# Redesigning a minibinder for the At3g61750 DOMON domain

The target is the DOMON domain of cytochrome b561 and DOMON domain-containing protein At3g61750, from Arabidopsis thaliana.

Target sequence: NTFVLRYSENRDNVMTIIVSALYTTGWVGIGFSKEGRMVGSSAMIGWISKKGHAKIKQYYLQGTERDQVVPDQGELQLQKVPPVVALHGAMIYLAFQVKFAVRVPRRAVILAFS

Starting binder sequence: EPGVIRVARVVVDFSDAENGEGTLRVPAKSLSPSNLSPSDRELLEEVLALAAALATEPELREAYEEELRELRASQ

Here is the predicted structure of the unmutated complex.
Amino acid sequence: NTFVLRYSENRDNVMTIIVSALYTTGWVGIGFSKEGRMVGSSAMIGWISKKGHAKIKQYYLQGTERDQVVPDQGELQLQKVPPVVALHGAMIYLAFQVKFAVRVPRRAVILAFS
Amino acid sequence: EPGVIRVARVVVDFSDAENGEGTLRVPAKSLSPSNLSPSDRELLEEVLALAAALATEPELREAYEEELRELRASQ
């Protein structure tokens, strides 16, 4: 099992990020952390619902209790291009564009799928 | 094996993309309660919390919550 992370810089510090992993029946996510922990990170999470609909949300992890995993919040500045979740072959793909507030940085990145 | 969580931690220097694009292939690892480093234990707790919050089926959510309780009790 291997994550594939692709990234490219557009103008104005906008990054296109594409994550892929082996599709099971769960979700794929990428968290951006300054300290290498998920708590305090903003994460993009994508999945395919039971009805076959693509779902993507940004989550902010305040802590490890259920109500501390907060949907539709976070520090990632998503751009107008809609995020995408897609299945292709045996893989699930999550793609989005994010603008970083400063020049593109080094980040601890946490990749997960289930 | 439904509910199995796979993770990777990597430091990415996104500035390498200034001249084009980058690609990383990162091995995924399954975390289990046995043989965990302190940092892997912390990550497992965090990812289990996320998995429980994302689970739509009650039985799956309860399985993640039970794993989380057991992990916390083993400390």

All structures and binding outcomes here are computed predictions, not experimental measurements.

## Round 1: p.Thr56Glu

Binder Thr56 sits in a loop, without a consistent target contact. With glutamate engineered in, the target is predicted to find the binder an essentially unchanged partner. Glu56 hydrogen-bonds to target Trp47, which seems too little to matter, so the starting sequence remains the working design.

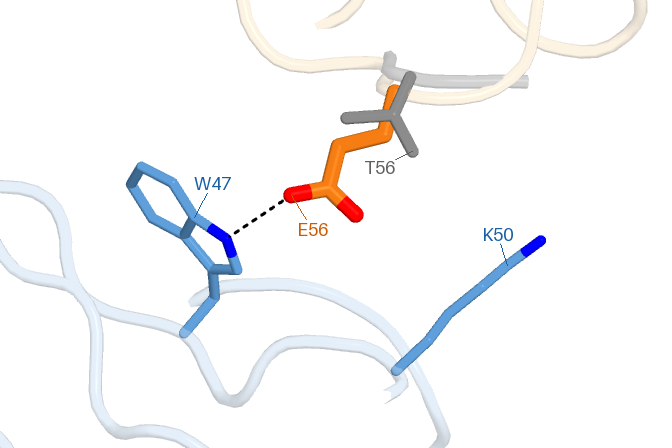
The p.Thr56Glu replacement, old side chain gray and new orange, with target Trp47 and Lys50 in blue. In every panel, a dashed line is a polar contact in that particular model; the discussion ignores those that don't recur across predictions.

## Round 2: p.Val10Met

Val10, in the binder's first strand, makes a backbone hydrogen bond with target Val109. Compared with the working design, the methionine variant is judged equivalent in predicted binding and is set aside. Met10 bonds to target Ala108 instead and rests against Ile110, apparently an even trade.

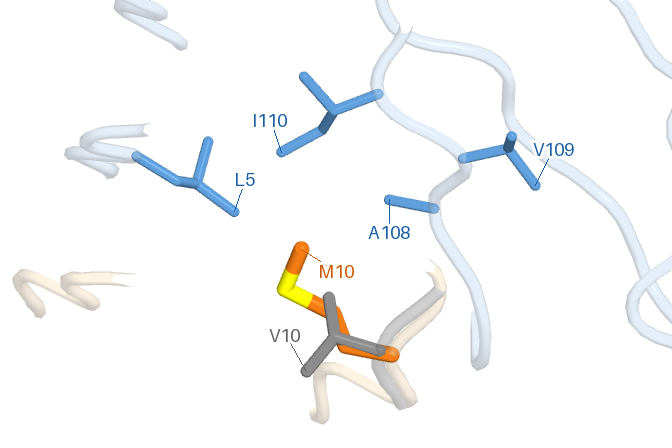
The p.Val10Met replacement beside target Leu5, Ala108, Val109 and Ile110.

## Round 3: p.Arg9Val, p.Glu21His and p.Ala28Leu

The binder's first-strand Arg9 grazes target Gly36, Val109 and Ile110, second-strand Glu21 meets target Ser8, and loop residue Ala28 touches target Asn1 and Phe3. With all three replaced, predicted binding heads downward, and the set is dropped.

Val9 settles against target Gly36 and Val109, His21 keeps the old contact, and Leu28 reaches target Ile110. Binder Arg6 shifts its backbone bond from target Phe113 to Ala112, so disturbed strand pairing may be the cost.

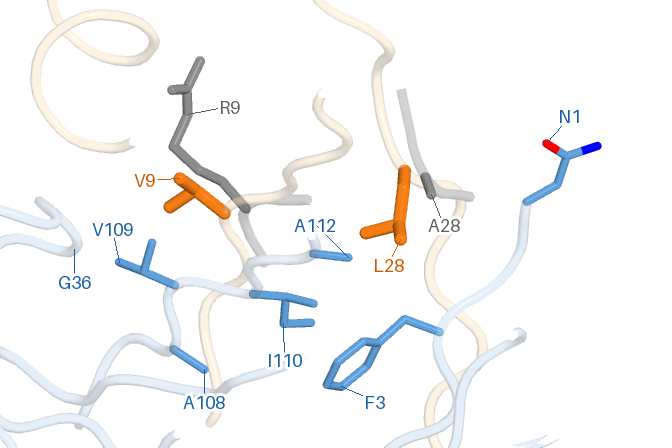
The p.Ala28Leu and p.Arg9Val replacements near target Asn1, Phe3, Gly36, Val109 and Ile110.

## Round 4: p.Val4Ile, p.Arg6His and p.Ala49Val

Binder loop residue Val4 skims target Phe113 and Ser114, first-strand Arg6 touches target Asn1 and Phe113, and first-helix Ala49 meets target Thr64. Per the model, these replacements together probably boost affinity, and all enter the working design.

Ile4 stays peripheral, His6 keeps the backbone bond and packing with target Phe113, and Val49 covers target Glu65 as well as Thr64. The extra helix packing could help, but no replacement is tested alone.

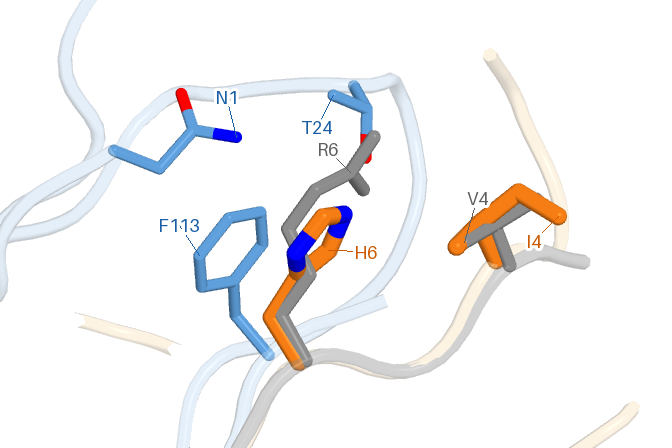
The p.Arg6His and p.Val4Ile replacements with target Asn1, Thr24 and Phe113.

## Round 5: p.Leu54Ala

Leu54, in the binder's first helix, lies against target Trp27, Ile45 and Tyr59. Looking at p.Leu54Ala, the predicted binding verdict is favorable, and alanine is carried forward.

Ala54 retains only target Tyr59, while binder Ala8 gains contact with target Leu111 and binder Glu45 with target Thor64. Leucine's shape may fit awkwardly here, so that trimming it lets the binder settle.

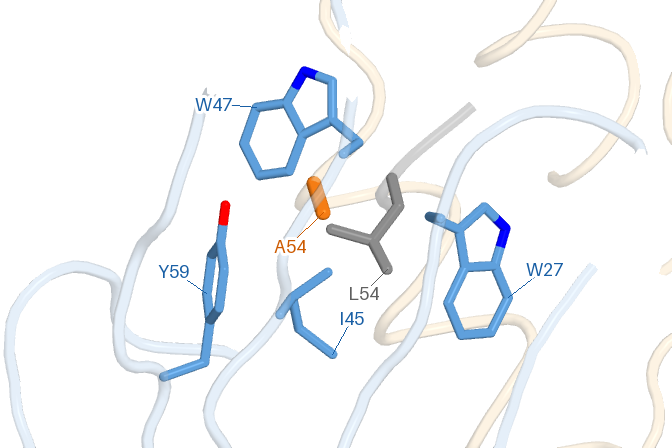
The p.Leu54Ala replacement facing target Trp27, Ile45, Trp47 and Tyr59.

## Round 6: p.His6Phe

Binder His6 holds target Phe113 through packing and a backbone bond. If phenylalanine goes in, the target is expected to find an equally tight partner, so histidine stays. Phe6 keeps both interactions and also touches target Asn1, suggesting that the backbone matters more than the choice of ring.

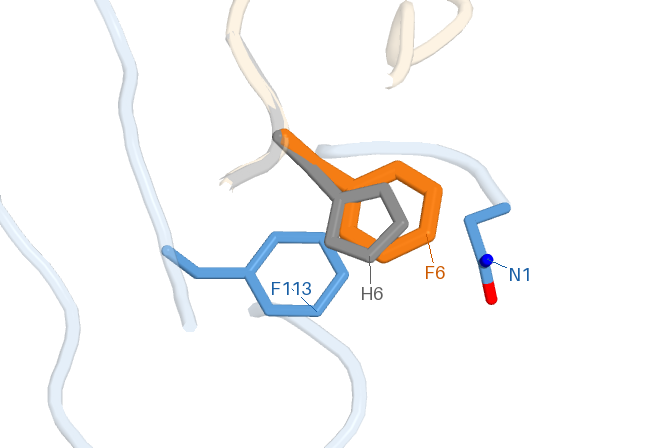
The p.His6Phe replacement beside target Asn1 and Phe113.

## Round 7: p.Val47Gly, p.Thr56Ala and p.Arg72Lys

In the working design, first-helix Val47 touches target Trp27, Thr56 now touches target Trp47, and second-helix Arg72 hydrogen-bonds to the backbone of target Thr64. The variant's predicted binding is judged slightly worse, and it is discarded.

Gly47 and Ala56 hardly reach the target, and Lys72 has no lasting contact. Any of these losses could contribute, as could glycine's tendency to loosen helices.

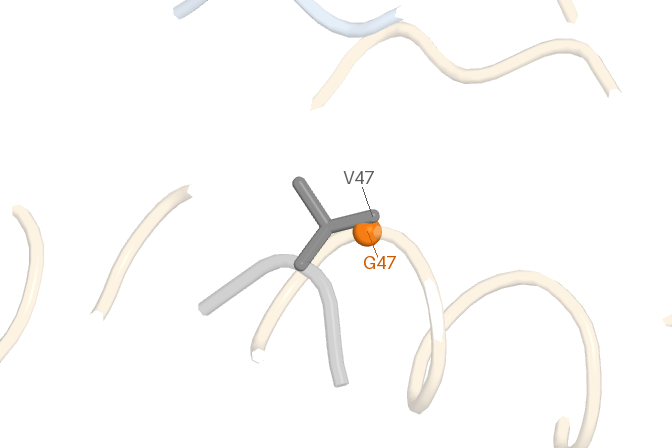
The p.Val47Gly replacement, with the old binder overlaid on the new pose and no target residue near enough to draw.

## Round 8: p.Ala51Gly, p.Ala54Tyr and p.Tyr64Leu

On the binder's first helix, Ala51 meets target Trp27 and Ala54 meets target Tyr59, while second-helix Tyr64 hydrogen-bonds to target Trp27. The direction of predicted binding is sharply downward, and nothing is kept.

The model cannot place this binder reliably, so contacts offer no explanation. Crowding by tyrosine, a more flexible helix and the missing Tyr64 hydroxyl are all possibilities.

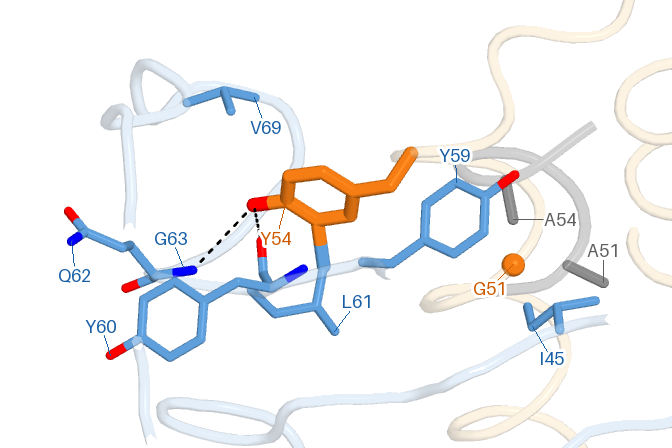
The p.Ala54Tyr and p.Ala51Gly replacements near target Ile45, Tyr59, Leu61 and Val69, with the old binder overlaid on the new pose.

## Round 9: p.Leu24Glu

Leu24, in the binder's second strand, packs against target Leu5 and pairs with its backbone. Per the model, glutamate probably does not alter affinity, and leucine stays. Glu24 preserves both interactions and hydrogen-bonds to target Tyr7. Intact strand pairing may be why a charge is tolerated.

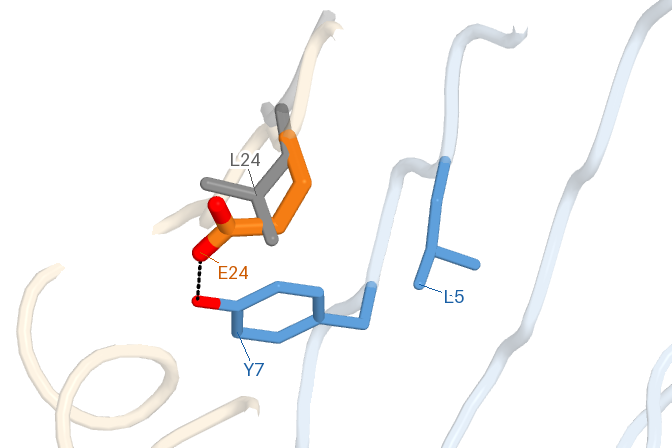
The p.Leu24Glu replacement with target Leu5 and Tyr7.

## Round 10: p.Thr56Glu

This replacement returns in a different setting, with binder Thr56 now resting on target Trp47. The predicted binding verdict is favorable, and Glu56 joins the working design.

It keeps the tryptophan contact and forms salt bridges with target Lys55 and Lys57, which were absent in round 1. The replacements adopted since then may position the loop so that its negative charge can reach these lysines.

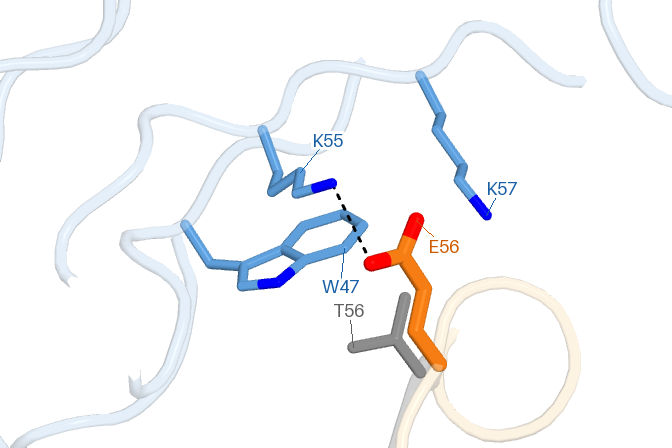
The p.Thr56Glu replacement with target Trp47, Lys55 and Lys57.

## Round 11: p.Val47Leu, p.Ala52Ile and p.Leu60Lys

Binder Val47 touches target Trp27, while the binder's first-helix Ala52 and second-helix Leu60 lack stable target contacts. With these replacements built in, the target is predicted to find a slightly tighter partner, and all three are adopted.

Leu47 reaches target Met38 and Ala112, Ile52 brushes target Arg66, and Lys60 hydrogen-bonds to the backbone of target Thr25. Either the hydrophobic packing or the new bond could explain the small gain.

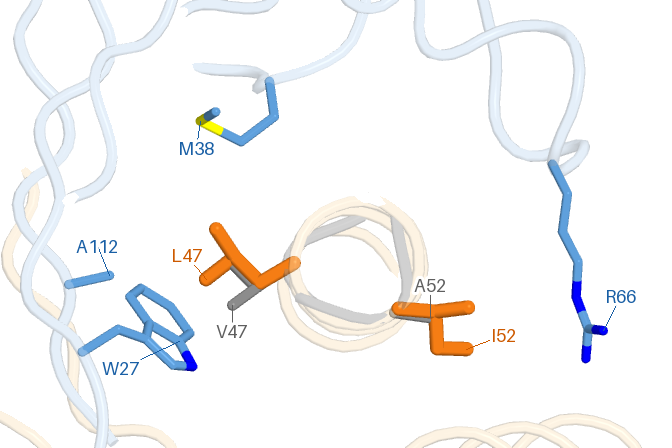
The p.Val47Leu and p.Ala52Ile replacements with target Trp27, Met38, Arg66 and Ala112.

## Round 12: p.His6Asn

Binder His6 still pairs with and leans on target Phe113. Against the working design, the asparagine variant's computed binding is judged equivalent, so histidine remains. Asn6 makes the same contacts, again pointing to a position that works mainly through its backbone.

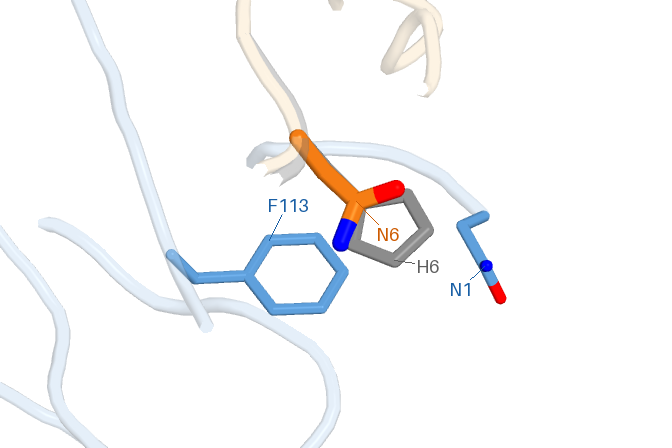
The p.His6Asn replacement near target Asn1 and Phe113.

## Round 13: p.Ala54Ile

Binder Ala54 now nestles against target Ile45, Trp47 and Tyr59. With isoleucine, predicted binding moves in no clear direction, and alanine stays.

Ile54 touches target Trp27, Trp47 and Tyr59, but binder Glu56 loses its salt bridge to target Lys55, perhaps offsetting the new packing. Since isoleucine is as large as leucine, size alone cannot explain round 5.

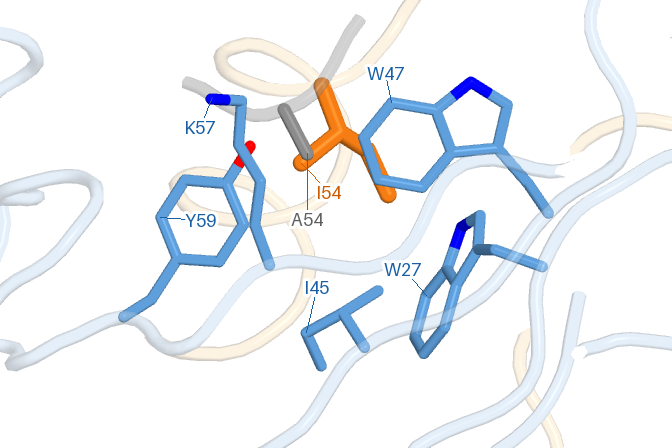
The p.Ala54Ile replacement among target Trp27, Ile45, Trp47, Lys57 and Tyr59.

## Round 14: p.Ile5Leu, p.Val10Ala and p.Arg72Gln

Binder loop residue Ile5 touches target Trp27, binder Val10 pairs and packs with target Val109, and binder Arg72 bonds to target Thr64. Per the model, the combination probably lowers affinity, and it is left behind.

Leu5 keeps its contact, Ala10 retains only the backbone bond, and Gln72 lets go of the target. The shorter side chains at positions 10 and 72 are plausible causes.

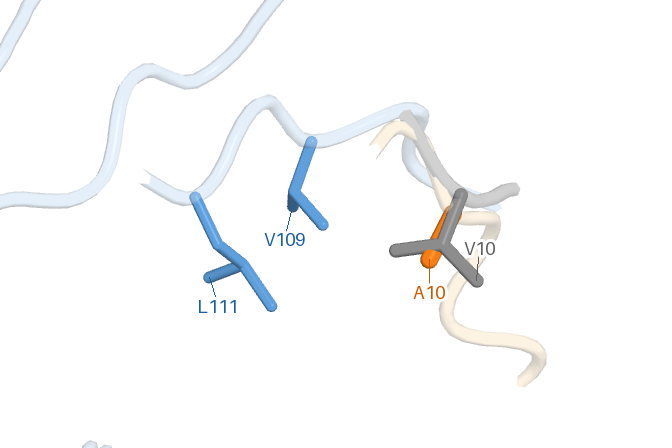
The p.Val10Ala replacement beside target Val109 and Leu111.

## Round 15: p.Ile5Leu

Binder Ile5, lying against target Trp27, is now replaced alone. The predicted verdict is neutral, and isoleucine stays. Leu5 touches target Trp27 and Ser114, so either hydrophobic shape seems to serve. This points to position 10, position 72 or both as the source of the previous round's loss.

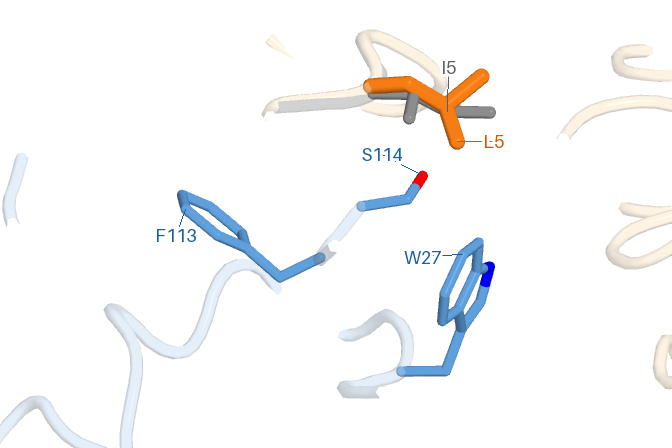
The p.Ile5Leu replacement with target Trp27, Phe113 and Ser114.

## Round 16: p.Glu42Arg

Glu42, in the binder's first helix, forms a salt bridge with target Arg37. If arginine is introduced, the target is expected to find a largely unchanged partner, and glutamate is retained. Arg42 puts two positive charges close together, so the contacts do not explain the result. Water may screen this pair.

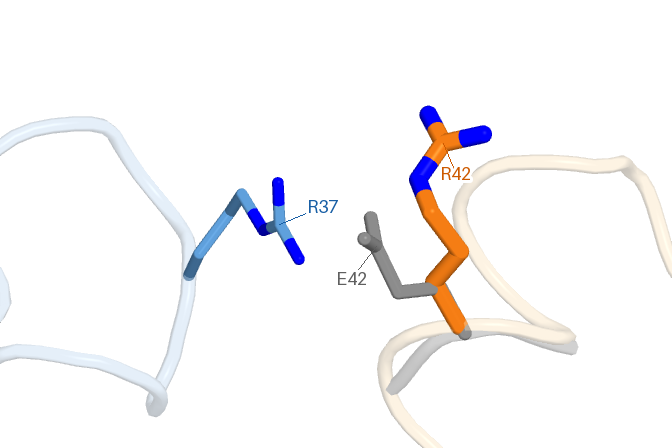
The p.Glu42Arg replacement next to target Arg37.

## Round 17: p.Ile4Val, p.Val11Thr and p.Lys60Leu

The binder's Ile4 skims target Phe113 and Ser114, its first-strand Val11 touches target Arg106, and its Lys60 bonds to target Thr25. The variant is judged worse than the working design in predicted binding and is dropped.

Val4 makes a backbone hydrogen bond to target Ser114, Thr11 keeps the arginine contact, and Leu60 disengages. Losing the lysine's bond would fit round 11, though neither round isolates it.

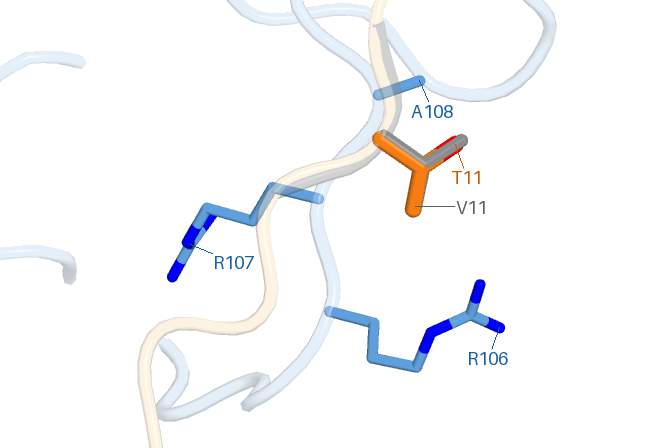
The p.Val11Thr replacement alongside target Arg106, Arg107 and Ala108.

## Round 18: p.Val26Gln

Val26, in the binder's second strand, pairs with the backbone of target Phe3. Predicted binding goes neither up nor down appreciably with glutamine, so valine stays. Gln26 keeps the same bond, which probably depends little on the side chain.

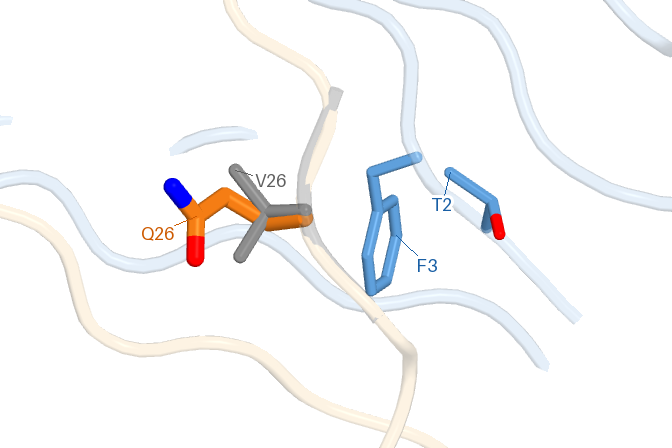
The p.Val26Gln replacement beside target Thr2 and Phe3.

## The resulting design

The best design carries p.Val4Ile, p.Arg6His, p.Val47Leu, p.Ala49Val, p.Ala52Ile, p.Leu54Ala, p.Thr56Glu and p.Leu60Lys. It is predicted to bind far better than the start, with a confidently modelled interface.

Final sequence: EPGIIHVARVVVDFSDAENGEGTLRVPAKSLSPSNLSPSDRELLEELLVLAIAAAEEPEKREAYEEELRELRASQ

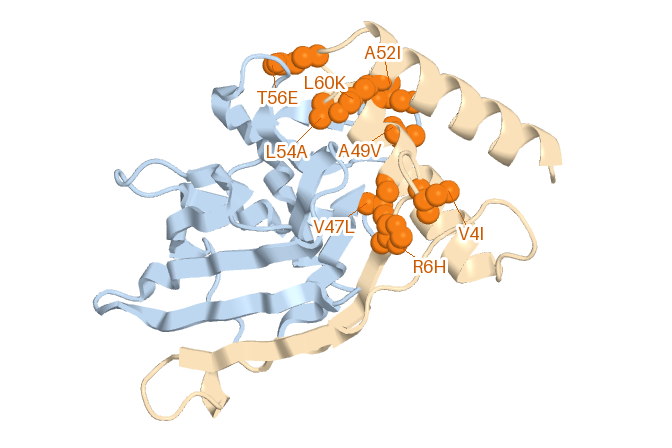
The final complex, target pale blue and binder pale orange, with side chains that differ from the start as orange spheres.

## What this target wants

The predictions favor a binder whose strands pair with two target segments, Asn1 to Glu9 and Pro105 to Phe113. Binder positions 6, 24 and 26 accept quite different side chains while their backbone bonds persist. Binder Val10, Val12 and Phe14 add hydrophobic packing, although the latter two were never varied.

Along the binder's first helix, the favored design uses nonpolar side chains: Leu47 against target Met38 and Ala112, Val49 against target Thr64, and Leu50 and Ala54 against target Ile45 and Tyr59. At position 54, alanine outperforms leucine, and isoleucine later matches alanine. Glutamate is favored at binder position 56, provided it reaches target Lys55 and Lys57. Binder Lys60 and Arg72 offer long hydrogen-bond donors to the target backbone, though their support comes only from combined replacements.

With that same caveat, the predictions discourage glycine in the first helix, tyrosine at position 54, removal of binder Tyr64 and changes that shift the pairing at position 6. An added contact often brings no predicted gain, and a neutral replacement can be worth retrying once its surroundings change.